Substitutions in a nanobody against acylphosphatase

The target is an acylphosphatase from Pseudomonadota: MADTGRDAETAVRIIVRGRVQGVGYRAFVLSQAQARGIAGWVRNRRNGDVEAVFAGPGGAVKALCEICREGPPYAAVEALDIIPADRQELSEVDMQDRFVLRPTL

The starting binder is a nanobody, numbered sequentially along its chain: QVQLVESGGGLVQAGGSLRLSCAASGYTSSINWMGWYRQAPGKERELVAGIFIDIDMTYYADSVKGRFTISRDNAKNTVYLQMNSLKPEDTAVYYCAAYTRSNLDSLYWGQGTQVTVSS

Folding the sequences together gives this model.
Amino acid sequence: MADTGRDAETAVRIIVRGRVQGVGYRAFVLSQAQARGIAGWVRNRRNGDVEAVFAGPGGAVKALCEICREGPPYAAVEALDIIPADRQELSEVDMQDRFVLRPTL
Amino acid sequence: QVQLVESGGGLVQAGGSLRLSCAASGYTSSINWMGWYRQAPGKERELVAGIFIDIDMTYYADSVKGRFTISRDNAKNTVYLQMNSLKPEDTAVYYCAAYTRSNLDSLYWGQGTQVTVSS
Repeated sequence: MADTGRDAETAVRIIVRGRVQGVGYRAFVLSQAQARGIAGWVRNRRNGDVEAVFAGPGGAVKALCEICREGPPYAAVEALDIIPADRQELSEVDMQDRFVLRPTL
Repeated sequence: QVQLVESGGGLVQAGGSLRLSCAASGYTSSINWMGWYRQAPGKERELVAGIFIDIDMTYYADSVKGRFTISRDNAKNTVYLQMNSLKPEDTAVYYCAAYTRSNLDSLYWGQGTQVTVSS
């Protein structure tokens, strides 16, 4: 009840560790973010992690983070860290509030 | 403008506990994240724990999971870091930090409070 009037814009960065590359994780994140109208991006990291930025209404961002802890069927998420997004340095997030894939870093 | 003041640091023997406090003042209604960083001599400042206030989600660094707990008192605009089972490697200056909705590109920082864990 208290959170229903608090759909203020929220931006978070997540780092997902575990068996999360090569298992459809980024496609899962893309699909779930688009379904929730969340802007941002997802990419693989060369160290084996998946990294993403989610920007949107707080309730939707929270729900996306929660489903990302589960991941798609063949993923094994060992940890999902949620930290403040550096929006300035990652400002190439979709000019029209889209969610996109980014190149591996 | 947001000001952050830490307190509760000190000297403690290994295995002991400390509770850090960070009181926020100024334009605090715009704060959407608060957290604790630490910096040991010669090392980079590292994020230890944080909380997204609007969504009540927390983060802990692996090195402190199970030992440290972040919490907040909304009425006092204060966050706490309960630090249990302290180890000498937890020795550092601990800094409170905050983001506001209007300035997501920069952190506001406190002055820091020293935590020293003796063996």

All structures and outcomes here are computed predictions, and none rests on a binding measurement.

Step 1 makes D105S in the binder's CDR3 loop, where the aspartate grazes target R87. Would this hurt the binder's grip?

Prediction: Yes, it would weaken binding. The pose shifts, serine brushes target D86, and binder I55 meets target T10. Losing a negative charge near the arginine may be the cost. The starting design remains the current lead.

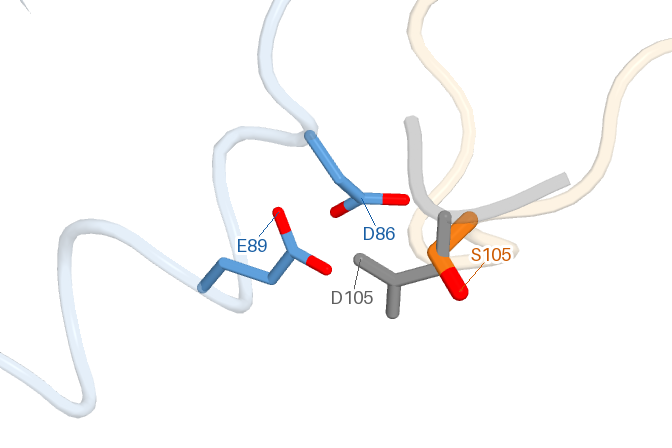
D105S near target D86 and E89, with the old binder overlaid on the new pose; in close-ups the old side chain is gray, the new one orange and target residues blue. The close-ups each come from a single predicted structure, whose polar contacts are dashed; the description keeps to bonds found in a majority of the models.

Step 2 combines F52Y, I55E and T58W in CDR2. F52 rests against target V12, I82, I83 and P84. I55 lies against target G58 and K62, with a backbone hydrogen bond to the latter, and T58 skims target I82. After these substitutions, how well does the binder bind?

Prediction: Probably far less well, and no reliable placement emerges. Adding polar groups at a largely nonpolar contact may be responsible, but no single substitution can be blamed. All three are dropped.

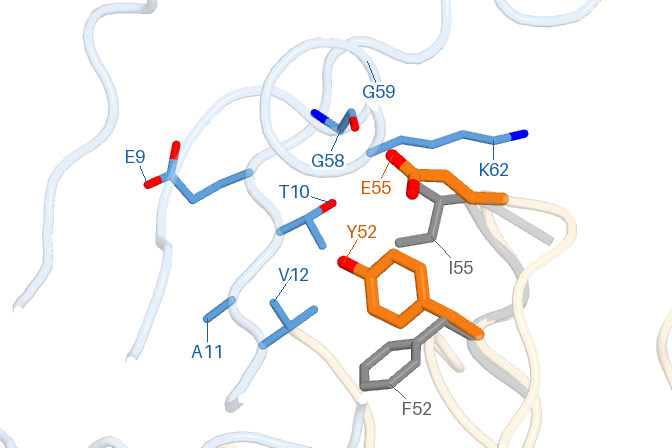
F52Y and I55E overlaid on the earlier pose, near target E9 to V12, G58, G59 and K62.

Step 3 makes Y99L in CDR3, where tyrosine sits against target P84. What is the impact on binding strength?

Prediction: Binding strength increases. Leucine touches the same proline, so the contacts alone do not explain the gain, though a compact nonpolar side chain may fit that ring better. Y99L joins the current lead.

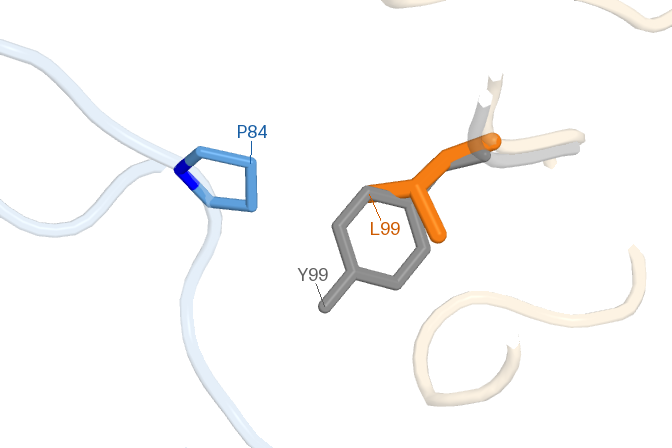
Y99L beside target P84.

Step 4 makes I55D alone, replacing the isoleucine that lies against target G58 and K62. Does this enhance binding?

Prediction: No, it reduces binding greatly, and the complex cannot be modelled with confidence. An acid might seem a good partner for lysine, but this spot probably needs a hydrocarbon surface against the target's helix. I55 stays.

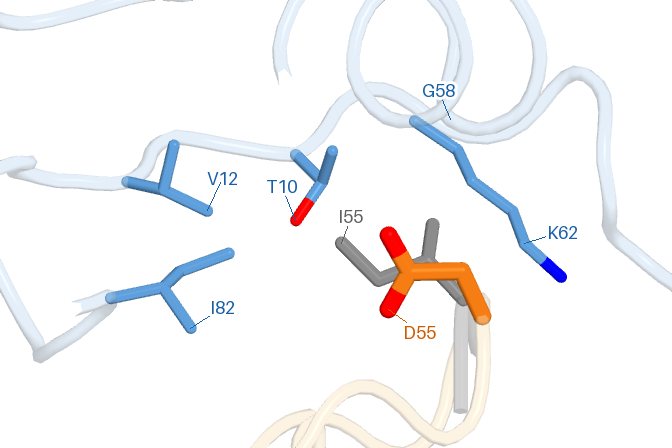
I55D overlaid on the earlier pose, near target T10, V12, G58, K62 and I82.

Step 5 makes Y59H in CDR2, where tyrosine covers D81 and I83 on a target strand. Does the binder become less sticky?

Prediction: Yes, much less sticky. Histidine touches target I82 and I83, leaving D81, and a salt bridge between binder D62 and target R17 disappears. The smaller, more polar ring probably covers the strand less well. Y59 is kept.

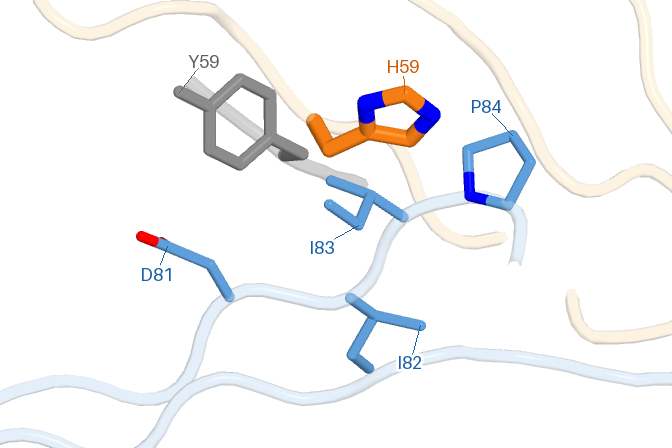
Y59H beside target D81 to P84.

Step 6 makes Y59E, replacing the same tyrosine over target D81 and I83. Would this hurt the binder's grip?

Prediction: Yes, it would weaken binding severely, leaving the binder's position uncertain. Glutamate gives up the broad ring, as histidine partly does, and may also repel target D81. The current lead is unchanged.

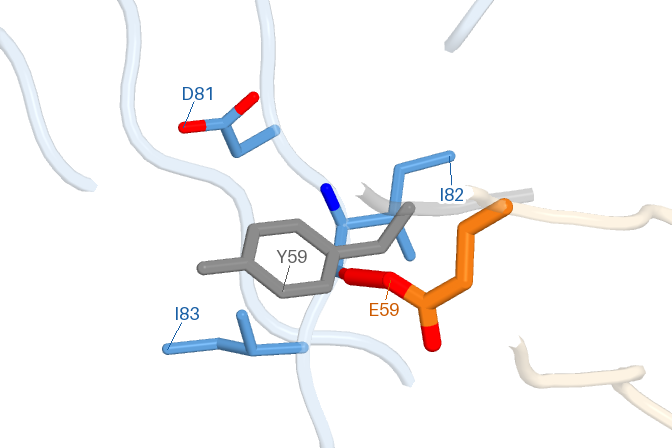
Y59E beside target D81, I82 and I83.

Step 7 makes N32Y in CDR1, where asparagine only just reaches target T10. After this substitution, how well does the binder bind?

Prediction: Probably better than before. Tyrosine settles against target T10 and hydrogen-bonds to the backbone of target A11, while binder R101 gains a hydrogen bond to the backbone of target E9. The longer side chain seems to bridge a gap to this strand. N32Y is carried forward.

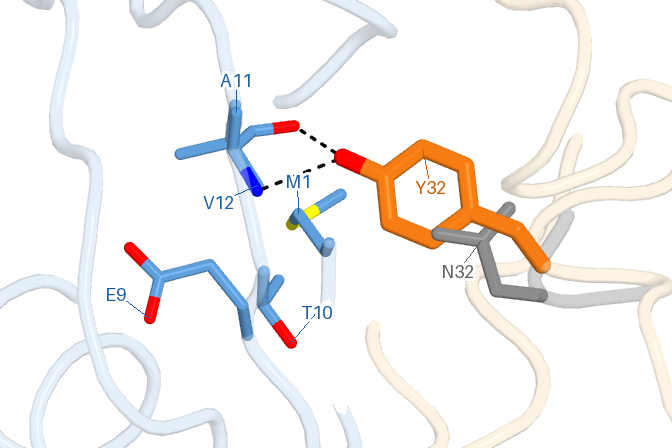
N32Y near target M1 and E9 to V12.

Step 8 makes M57Y in CDR2, where methionine nestles among target K62, C65 and I82. What does this do to binding strength?

Prediction: Binding strength decreases. Tyrosine keeps target C65 and I82 but leaves K62, and the pose shifts. Binder L47 and R101 gain contact with target I83 and A8, respectively, but the hydrogen bonds from binder Y32 to target A11 and binder I55 to target K62 are lost. In this setting, the rigid ring seems to fit only at the expense of other contacts. The current lead keeps M57.

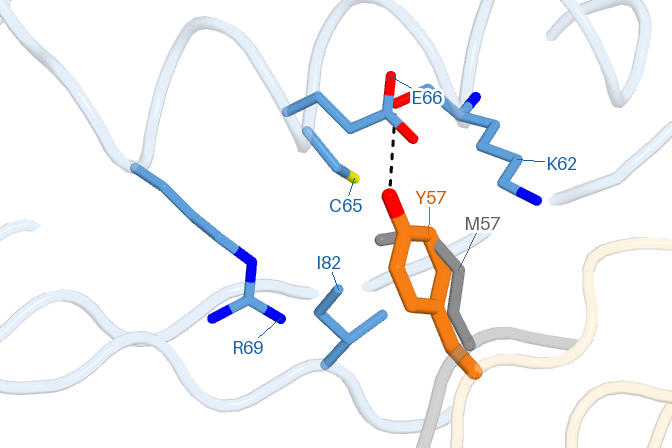
M57Y near target K62, C65, E66, R69 and I82.

Step 9 makes F52L, replacing the ring that meets target V12, I82, I83 and P84. Does this enhance binding?

Prediction: No, it reduces binding sharply, with no dependable arrangement of the two proteins. Leucine is also nonpolar, so the size and flat shape of phenylalanine probably matter on this patch. F52 is retained.

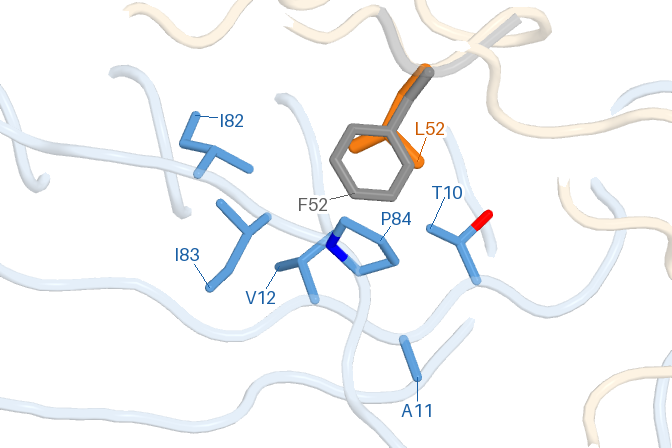
F52L overlaid on the earlier pose, near target T10 to V12 and I82 to P84.

Step 10 combines Y32N, W33F and M57Y. Y32 touches target T10 and bonds to the backbone of A11, W33 leans on target P84, and M57 contacts target K62, C65 and I82. Does the binder become less sticky?

Prediction: No, it becomes stickier. In a shifted pose, N32 hydrogen-bonds to the backbone of target E9, F33 stays on target P84, and Y57 both lies against target I82 and hydrogen-bonds to its backbone. Binder I55 adds contacts with target V61 and I82, and binder L47 meets target I83. Lost are the bonds from binder I55, D62 and R101 to target K62, R17 and E9, respectively.

Since M57Y alone is unfavorable in step 8, the CDR1 changes may let its ring settle differently, although the credit cannot be divided. All three enter the current lead, restoring the original N32.

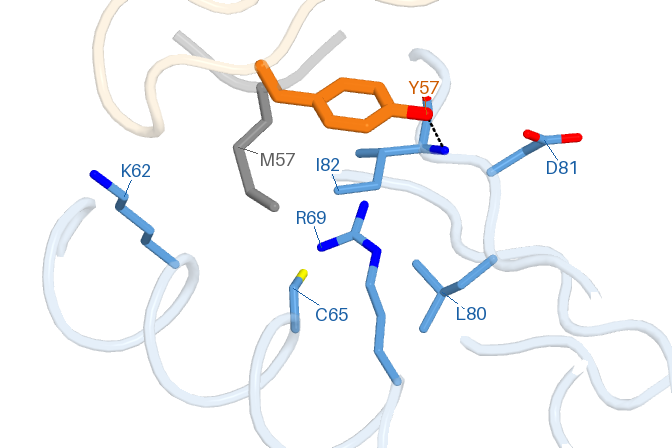
M57Y near target K62, C65, R69 and L80 to I82.

Step 11 makes D54N in CDR2, where aspartate sits close to the similarly charged target E9. Would this hurt the binder's grip?

Prediction: No, binding should hold steady. Asparagine removes the charge pairing and hydrogen-bonds to target T10, but binder I55 loses touch with target V61. These effects may cancel, and the current lead keeps D54.

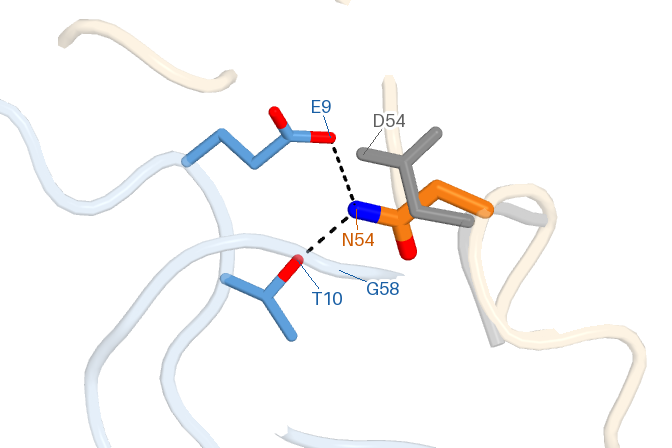
D54N near target E9, T10 and G58.

Step 12 makes F33N in CDR1, where phenylalanine rests on target P84. After this substitution, how well does the binder bind?

Prediction: Probably much less well, and no trustworthy model of the complex results. Aromatic faces pair well with proline rings, and a small polar amide probably cannot supply that surface. F33 stays.

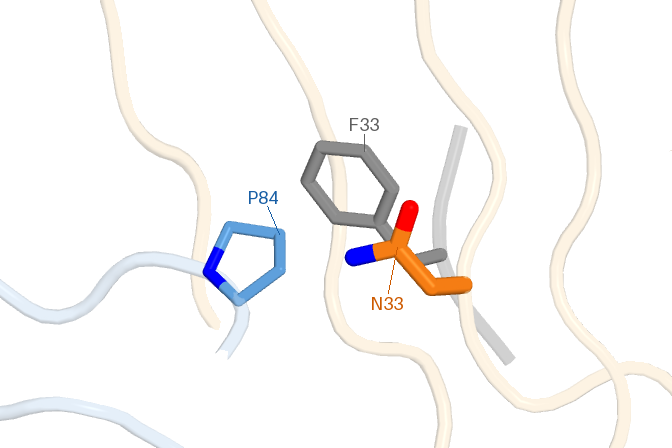
F33N beside target P84.

Step 13 makes D105E, at an aspartate that now lies against target R87 and L90. What is the impact on binding strength?

Prediction: Binding strength is essentially unaffected. Glutamate touches the same residues. Together with the serine result, this suggests that charge matters more here than exact length. The current lead retains D105.

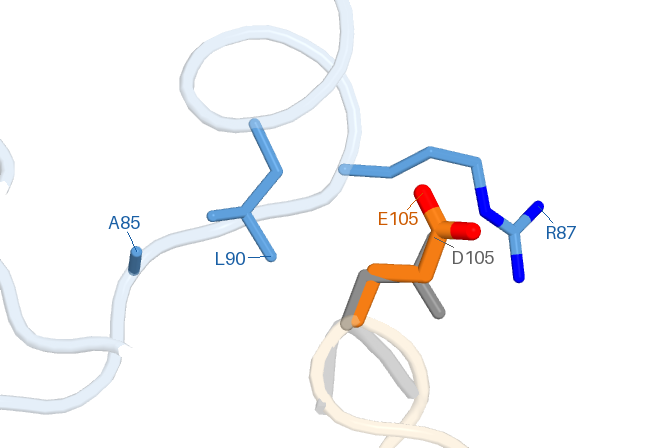
D105E near target A85, R87 and L90.

Step 14 makes L99A, trimming the leucine that touches target P84. Does this enhance binding?

Prediction: No, it reduces binding. Alanine makes no lasting contact with the target, probably because it is too short to reach the proline. L99 is kept.

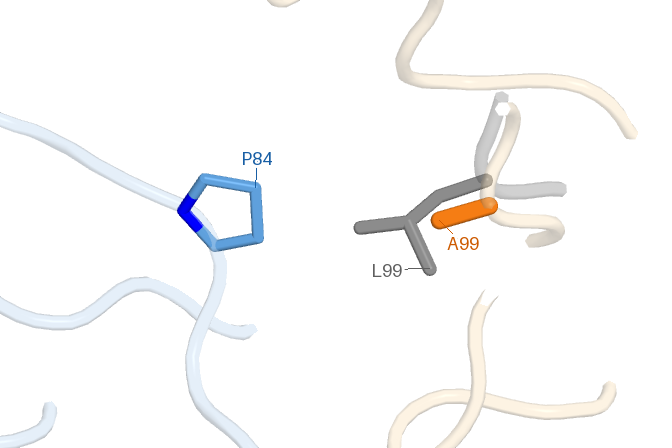
L99A beside target P84.

Step 15 makes Y57F, at the tyrosine that lies against target I82 and hydrogen-bonds to its backbone. Does the binder become less sticky?

Prediction: Yes, far less sticky. Phenylalanine still touches target I82 but loses the hydrogen bond. Binder D62 regains its salt bridge with target R17, though binder K65 also comes near that positive charge. As only a hydroxyl is removed, its backbone bond probably matters greatly in this pose. Y57 remains.

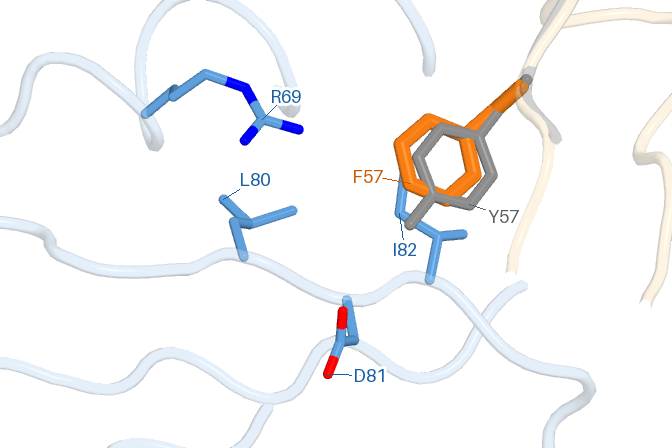
Y57F near target R69 and L80 to I82.

Step 16 combines I55Y, Y57W and R101Y. I55 contacts target G58, V61, K62 and I82, Y57 bonds to the backbone of target I82, and R101 in CDR3 lies along target E9. Would these substitutions hurt the binder's grip?

Prediction: Yes, they would weaken binding greatly. Y55 keeps only target G58 and K62, and W57 touches target K62, C65 and I82 without the hydrogen bond. Y101 reaches target G5 and A8, bonding to the G5 backbone, while binder L104 loses target A11. The missing bond to I82 echoes step 15, but any of the three could contribute. None is adopted.

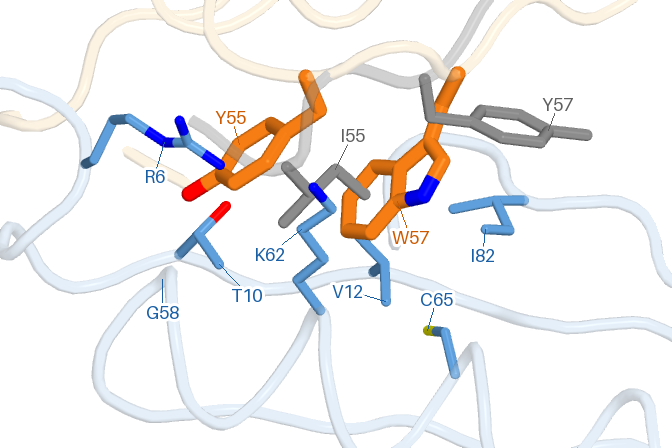
I55Y and Y57W near target R6, T10, V12, G58, K62, C65 and I82.

Step 17 combines N32D, D56F and L104Q. N32 bonds to the backbone of target E9, D56 in CDR2 brushes target K62, and L104 in CDR3 stretches across target A8 to A11. After these substitutions, how well does the binder bind?

Prediction: Probably far less well, with no convincing placement on the target. Aspartate lacks asparagine's side-chain hydrogen-bond donor and may repel target E9, while glutamine makes a packing residue polar. The individual effects cannot be separated, and the current lead stands.

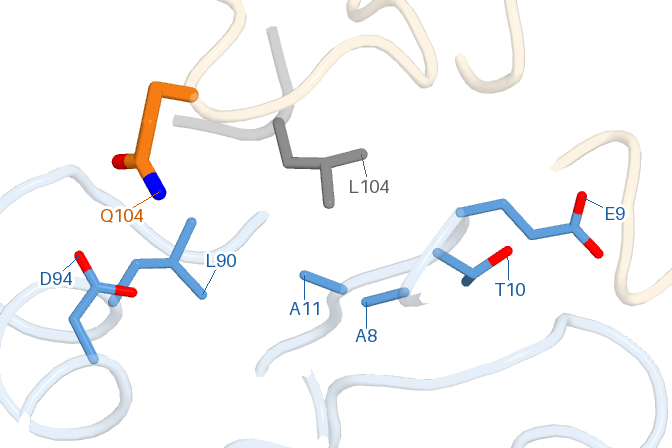
L104Q overlaid on the earlier pose, near target A8 to A11, L90 and D94.

The best design overall comes from step 10 and differs from the start by W33F, M57Y and Y99L. It is predicted to bind far better than the starting nanobody, with a confidently modelled interface.

Its sequence is: QVQLVESGGGLVQAGGSLRLSCAASGYTSSINFMGWYRQAPGKERELVAGIFIDIDYTYYADSVKGRFTISRDNAKNTVYLQMNSLKPEDTAVYYCAALTRSNLDSLYWGQGTQVTVSS

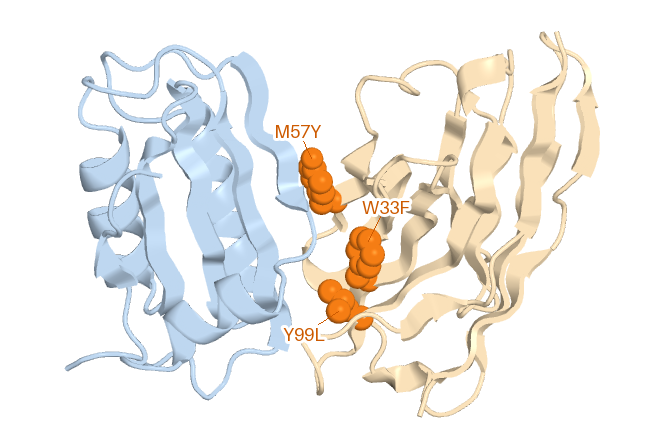
The whole final complex, with the target pale blue, the binder pale orange and the side chains that differ from the start as orange spheres.

The predictions favor a binder that covers the target's D81 to P84 stretch and neighboring V12 with well-fitted, largely nonpolar side chains. That means phenylalanine at binder position 52, tyrosine at 59, and an aromatic ring at 33 with leucine at 99 against target P84. Alongside N32 and F33, they favor tyrosine at 57, whose hydroxyl can reach the backbone of target I82.

Around this core, the models favor isoleucine at binder position 55 against the target's helix and an acid at 105 near target R87. Binder N32, R101 and L104 follow the target's A8 to A11 segment, though their separate contributions are uncertain, and position 54 accepts aspartate or asparagine. The predictions argue against acids at 55 or 59, smaller side chains at 52, 59 or 99, a small polar residue at 33, and removing the hydroxyl at 57. The salt bridge to target R17 appears dispensable compared with close packing and a well-placed backbone hydrogen bond.